Client: The target is a bacterial ferrous iron transporter FeoA-like domain-containing protein, possibly just one domain of it: MHNREDIIPLAELRAGQKARVIYTSVYGRGLLQHLADMGISEGSEIEVIAPGRPGPFLIEIKNTSLAIGQGIANKIMVDQKV

The starting design is a 93-residue minibinder: SKEYEKIYETASKMKDIVKAGNPEGAEEARKLFIELARLVGENGLDVVMSLRNDPAAFGLPYEEARKAIKFIYDGKILTIDEFIEVIKKLINQ

Computed backbone of the complex, before any changes:
């Protein structure tokens, strides 16, 4: 069954899960561009290495490791990959 | 403030490794990256950090090598030098 439940905040993913960035709900005009500069943009494929409890939400995008605070991770919406 | 001093120390160690200009430093830099990210999260700083997983980048001159680590804080993208200055200001508040 396909439904909108496949689009969730990045912060809700578990270690080893892969997903594709759909959109972000961040505010502050430069933040979206800065995330894109780090590899977080619509269509980006990510893998969760460590969920942020406690500590950072750690992800991998190609050759880059990213650590994301909980607040920002809650604002990055991903399509959970099956 | 003592809560930010460990963040400052860890970021400074990362900067020192980048300045050394050796590809061999990449593994230690990754360990410090994970530690720094943990400390930032524990202190409630809403920051995105990135580190390129490429030892060759650490063998470049500092101005190029420091591009391997970036920060987004308060809507701004920062170098490791700029991030350290932000933390110093937080310590002094």
């Amino acid at each position: 069954m396909h439904n909108r439940e496949d689009i969730i905040p990045l912060a809700e993913l578990r270690a080893g899960q892969k997903a594709r960035v759909i959109y972000t709900s961040v505010y502050g005009r430069g933040l979206l561009q800065h995330l894109a500069d780090m590899g977080i943009s619509e269509g980006s494929e990510i893998e969760v290495i460590a969920p942020g409890r406690p500590g950072p939400f750690l992800i991998e995008i190609k050759n880059t490791s990213l650590a994301i605070g909980q607040g920002i991770a809650n604002k990055i919406m991903v399509d959970q990959k099956v | 403030s003592k809560e930010y001093e460990k963040i400052y120390e860890t970021a400074s160690k990362m900067k020192d490794i980048v300045k050394a200009g050796n590809p061999e430093g990449a593994e230690e830099a990754r360990k410090l990256f994970i530690e720094l990210a943990r400390l930032v999260g524990e202190n409630g700083l809403d920051v995105v950090m990135s580190l390129r997983n490429d030892p060759a980048a650490f063998g470049l001159p500092y101005e190029e090598a420091r591009k391997a680590i970036k920060f987004i804080y308060d809507g701004k993208i920062l170098t490791i030098d700029e991030f350290i200055e932000v933390i110093k200001k937080l310590i002094n508040q």

How does it sit?

Consultant: Its first strand pairs with a target strand, Met49 and Leu51 making backbone hydrogen bonds to target Ala67 and Ser65. Its second helix lays Arg30, Phe33 and Ala37 across the target's sheet and a neighbouring loop, while its Val48 and Ile72 meet a hydrophobic patch around target Leu35 and Met38. All structures and outcomes here are computational estimates, not measurements.

Client: What about editing the binder's arginine 30 to asparagine, arginine 38 to glutamate and glycine 75 to serine?

Consultant: That ranks far lower, with no reliable pose. Asparagine cannot reproduce Arg30's salt bridge to target Glu60, which may matter, but the charge reversal at 38 or the loop edit beside target His34 could also contribute.

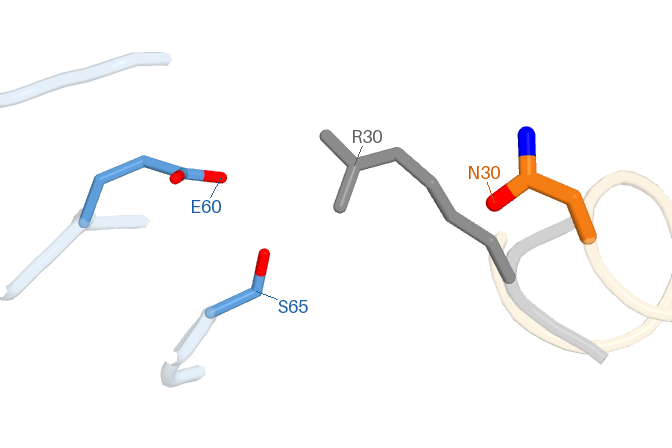
Arginine 30 to asparagine, overlaid on the earlier pose near target Glu60 and Ser65, with the old side chain gray, the new orange and the target blue. Dashes in these pictures mark polar contacts in a single prediction; the text counts only contacts that most of the models share.

Client: Valine 47 to phenylalanine, isoleucine 72 to leucine and isoleucine 77 to phenylalanine?

Consultant: This ranks far lower, and its placement is uncertain. Originally, Ile72 nestles against target Leu31, His34, Leu35 and Met38, Ile77 touches that histidine, and Val47's backbone bonds to target Gly69. The replacements stay hydrophobic, so shape may be the problem.

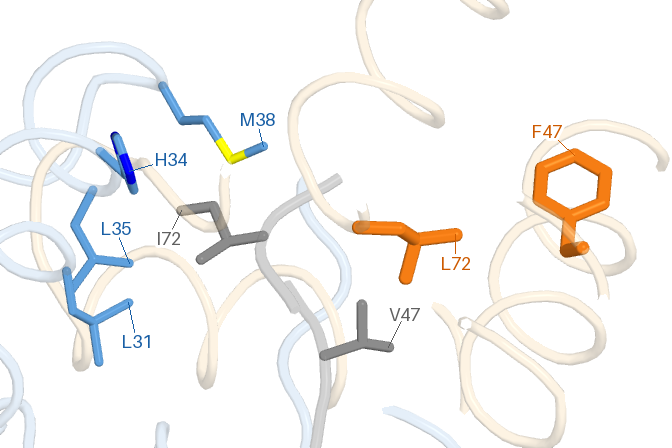
Isoleucine 72 to leucine and valine 47 to phenylalanine, overlaid on the earlier pose with target Leu31, His34, Leu35 and Met38.

Client: Lysine 70 to methionine with isoleucine 72 to tyrosine?

Consultant: It ranks about level, so the start remains the working design. On the second strand, Tyr72 keeps target Leu31 and His34 but trades target Leu35 and Met38 for Gly30, while position 70 stays peripheral. Gains and losses may cancel.

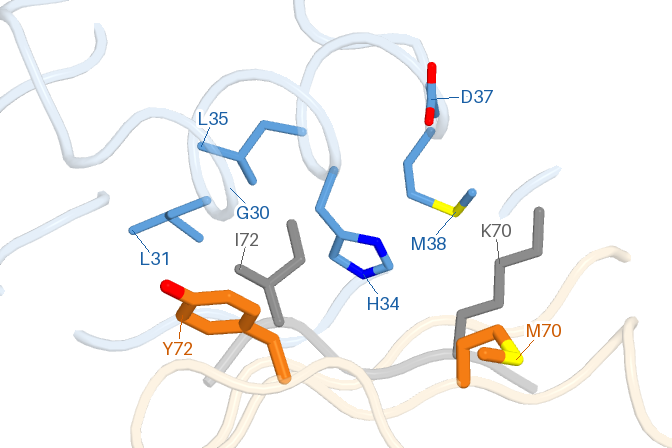
Isoleucine 72 to tyrosine and lysine 70 to methionine near target Gly30, Leu31, His34 and Met38.

Client: Methionine 49 to phenylalanine and leucine 51 to methionine?

Consultant: The pair ranks lower. Both strand positions keep their backbone bonds, and Phe49 adds packing against target Ala67, so the contacts do not explain the drop.

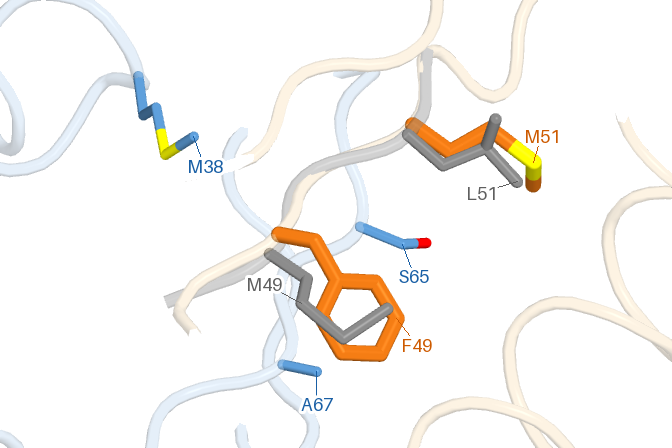
Methionine 49 to phenylalanine and leucine 51 to methionine beside target Ser65 and Ala67.

Client: How about alanine 37 to tyrosine, aspartate 46 to serine and phenylalanine 71 to arginine?

Consultant: Far lower, without a dependable pose. Ala37 sits against target Pro56, where tyrosine may not fit. The design also replaces Asp46, which bonds to target Gly71's backbone, and charges a formerly hydrophobic strand position, so the cause is unresolved.

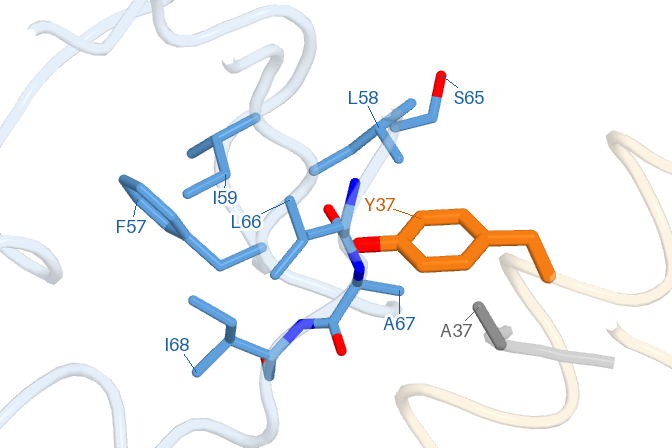
Alanine 37 to tyrosine, overlaid on the earlier pose near target Phe57, Leu58 and Ala67.

Client: Isoleucine 34 to valine and isoleucine 77 to leucine?

Consultant: This ranks higher and becomes the working design. On the helix, Val34 rests against target Leu58, where Ile34 has no steady contact. Leu77, on the third strand, still touches target His34 but loses its backbone bond to it. A better hydrophobic fit is plausible, though neither edit is isolated.

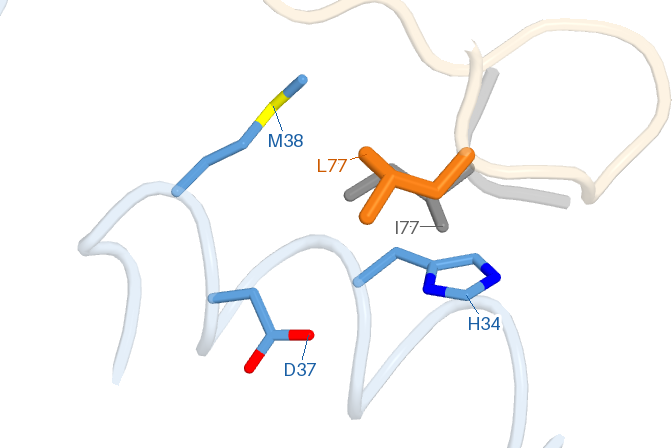
Isoleucine 77 to leucine beside target His34, Asp37 and Met38.

Client: From there, serine 50 to valine and isoleucine 72 to leucine?

Consultant: It ranks far lower and cannot be placed reliably. Ser50 and Ile72 both touch target Met38, and altered branching may disturb that fit. Both designs with Leu72 so far fall steeply, though each carries other edits.

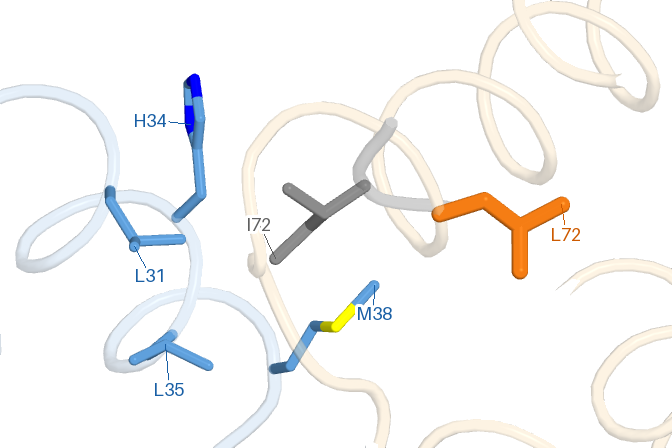
Isoleucine 72 to leucine, overlaid on the earlier pose against target Leu31, His34, Leu35 and Met38.

Client: Serine 50 to histidine with lysine 70 to valine?

Consultant: That ranks far lower. His50 keeps serine's contacts with target Met38 and Leu66 and adds target Thr64, while Val70 closes on that methionine. However, Val48 loses target Met38 and Arg30 loses its bond to target Ser65, suggesting that the new side chains displace useful neighbours.

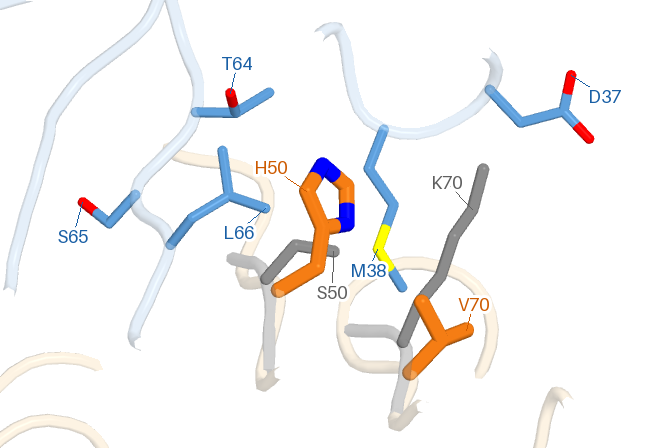
Serine 50 to histidine and lysine 70 to valine near target Met38, Thr64 and Leu66.

Client: Alanine 37 to leucine and valine 48 to methionine?

Consultant: Together they rank lower. Leu37 turns glancing contact into packing against target Pro56, Leu58 and Ala67, and Met48 adds target Ile68. Yet the binder's Ile72 loses target Leu35, so the extra bulk may shift the interface.

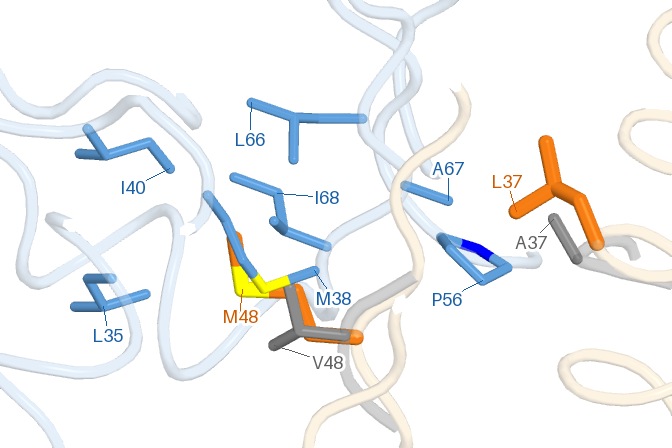
Valine 48 to methionine and alanine 37 to leucine among target Leu35, Met38, Pro56 and Ile68.

Client: What happens with arginine 30 to lysine and phenylalanine 71 to alanine?

Consultant: The design ranks far lower, with no trustworthy pose. Lysine keeps the charge but may not bridge target Glu60 and Ser65 as arginine's forked tip does. Phe71 only grazes target Met38, so its removal might instead harm the binder's fold.

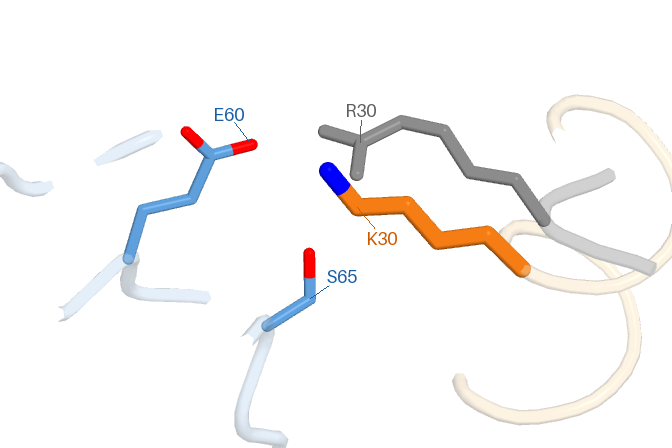
Arginine 30 to lysine, overlaid on the earlier pose beside target Glu60 and Ser65.

Client: Valine 48 to phenylalanine and lysine 70 to arginine?

Consultant: Lower than the working design. Phe48 keeps target Leu35 and Met38 and adds target Ile40, Leu66 and Ile68, while Arg70 leans on the same methionine. Ser50 loses target Leu66, hinting that the ring crowds its neighbour.

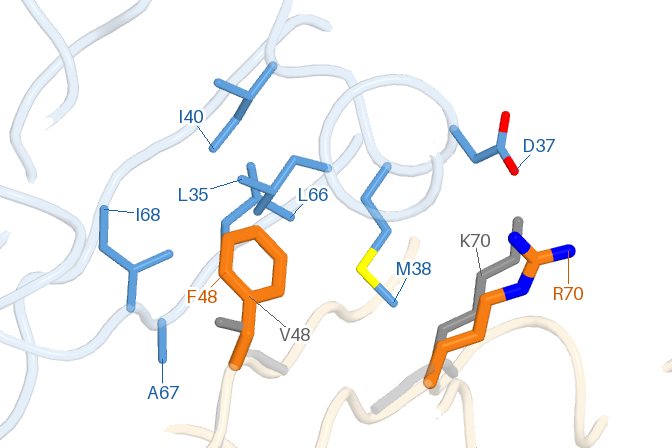
Valine 48 to phenylalanine and lysine 70 to arginine near target Met38, Ile40, Leu66 and Ile68.

Client: Valine 48 to glutamate and arginine 52 to proline?

Consultant: This ranks higher, and both edits carry forward. Glu48 gives up target Leu35, lies along target Met38, Ile68 and Ile72, and hydrogen-bonds to target Gly69's backbone. Its carbon stem probably suits the hydrophobic patch while its tip finds a polar partner. Pro52, like the arginine, hardly meets the target but may stiffen the chain; the adjacent Asn53 gains target Thr64. Either edit could be responsible.

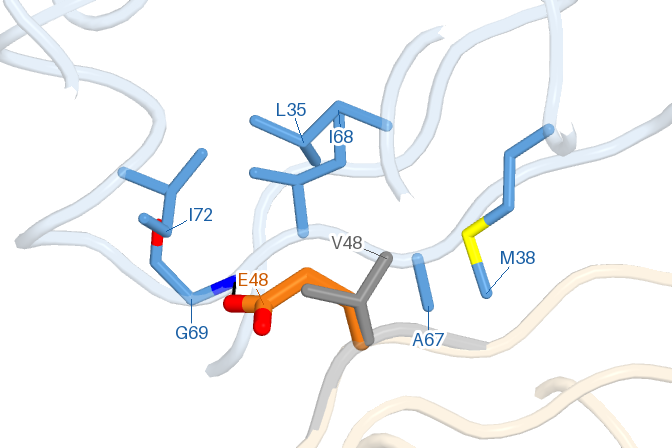
Valine 48 to glutamate among target Met38, Ile68, Gly69 and Ile72.

Client: Phenylalanine 33 to isoleucine and leucine 77 to tyrosine?

Consultant: They rank far lower, leaving the pose uncertain. Phe33 covers target Ser65, Leu66 and Ala67, which isoleucine may do poorly without a flat ring. Tyrosine could also be too large for Leu77's place against target His34.

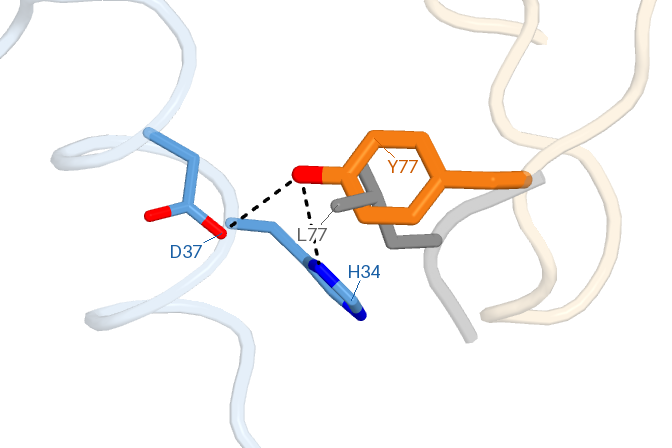
Leucine 77 to tyrosine near target His34 and Asp37.

Client: Isoleucine 72 to valine, with leucine 77 back to isoleucine?

Consultant: This ranks far lower. Both positions still touch target His34, but Val72 loses target Leu31, Leu35 and Met38. Being one carbon shorter probably costs that reach, although the reversal at 77 may contribute.

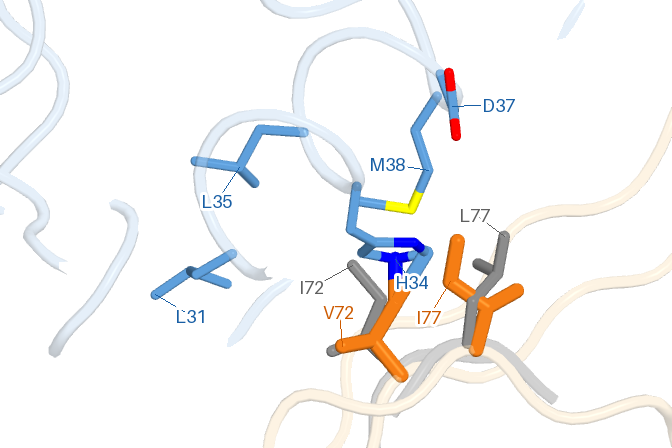
Isoleucine 72 to valine and leucine 77 to isoleucine near target Leu31, His34, Leu35 and Met38.

Client: Alanine 37 to leucine, methionine 49 to leucine and isoleucine 72 to methionine?

Consultant: Far lower, and no convincing pose emerges. The edits add bulk near target Pro56, alter the residue paired with target Ala67, and put a flexible chain against the target helix. Any could be at fault.

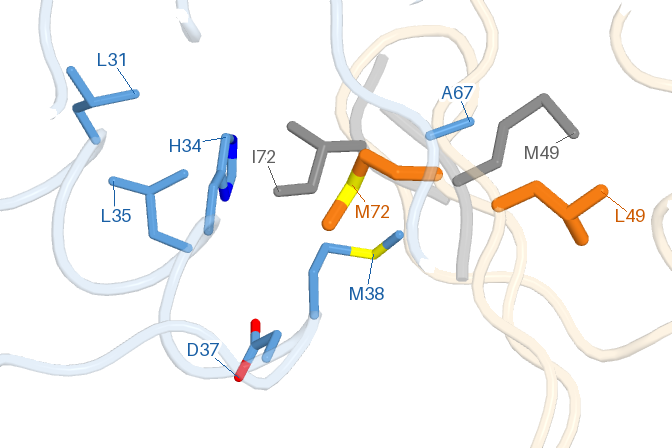
Isoleucine 72 to methionine and methionine 49 to leucine near target His34, Met38 and Ala67.

Client: Arginine 38 to tyrosine, glycine 41 to alanine and aspartate 46 to valine?

Consultant: The combination ranks higher and becomes the working design. Tyr38 lies against target Pro56, which arginine only brushes, and Ala41 gains contact with target Gly55. Aromatic rings pair well with proline, and alanine steadies helices better than glycine, so both may help. Loop position 46 has no lasting target contact before or after.

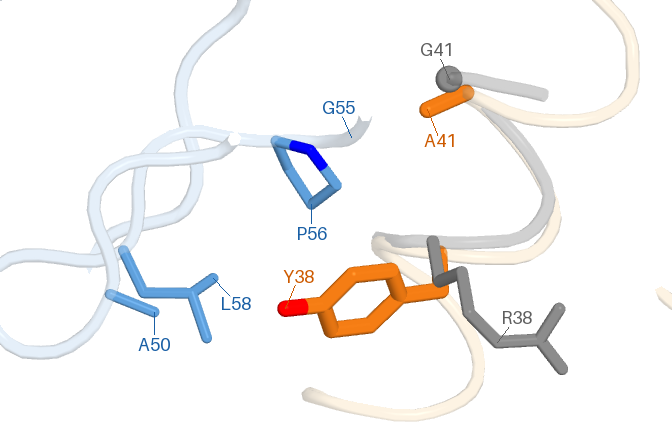
Arginine 38 to tyrosine and glycine 41 to alanine beside target Gly55 and Pro56.

Client: Phenylalanine 33 to glutamine and alanine 37 to proline?

Consultant: That ranks far lower. Gln33 hydrogen-bonds to target Ser65 but loses target Leu66, and Arg30 loses its own bond to that serine. Pro37 still touches target Pro56, yet may distort the binder's helix.

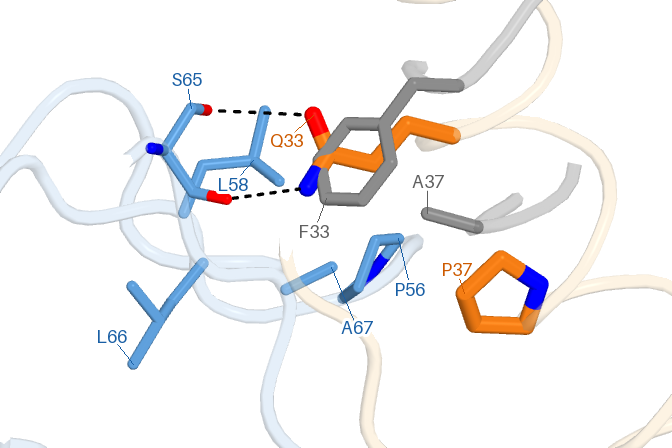
Phenylalanine 33 to glutamine and alanine 37 to proline near target Pro56, Ser65, Leu66 and Ala67.

Client: Tyrosine 38 to proline and glutamate 48 to glycine?

Consultant: This design ranks far lower. Gly48 loses glutamate's packing and its bond to target Gly69, though Val47's backbone now bonds there. Pro38 keeps target Pro56 but may strain the helix, and the binder's Ile72 loses target Leu35.

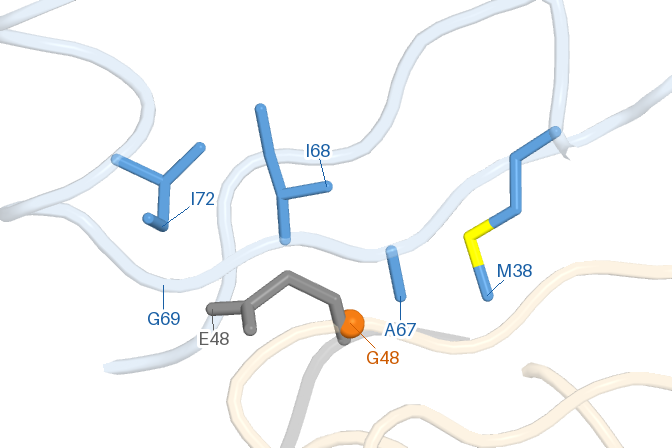
Glutamate 48 to glycine near target Met38, Ile68 and Gly69.

Client: Which design is best overall?

Consultant: The one carrying Val34, Tyr38, Ala41, Val46, Glu48, Pro52 and Leu77. It ranks far higher than the start, with a confidently predicted interface: SKEYEKIYETASKMKDIVKAGNPEGAEEARKLFVELAYLVAENGLVVEMSLPNDPAAFGLPYEEARKAIKFIYDGKLLTIDEFIEVIKKLINQ

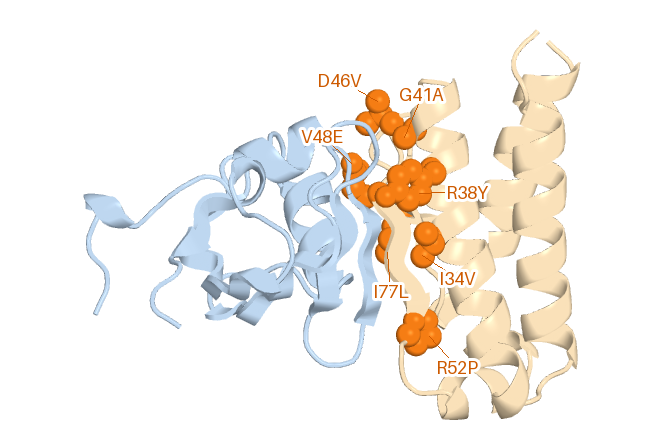
The final complex, with the target pale blue, the binder pale orange and side chains differing from the start as orange spheres.

Client: What does this target want from a binder?

Consultant: The predictions favor a strand whose positions 49, 51 and neighbouring 53 pair with the backbone of target Ala67, Ser65 and Asn63. Alongside, they favor a small residue at 50 and glutamate at 48, reaching target Gly69. The target's surface from Leu31 to Met38 suits isoleucine at binder position 72, with leucine at 77. Tyrosine at 72 appears tolerated, whereas designs with leucine, valine or methionine there rank far lower.

On the binder's helix, they favor arginine at 30 for target Glu60, phenylalanine at 33 over the target strand, valine at 34, alanine at 37 and 41, and tyrosine at 38 against target Pro56. They disfavor proline in that helix, bulk at 37 or 50, aromatics at 77, and glycine or large hydrophobic residues at 48. Because every design combines edits, these preferences are inferences, and extra contacts alone do not ensure stronger predicted binding.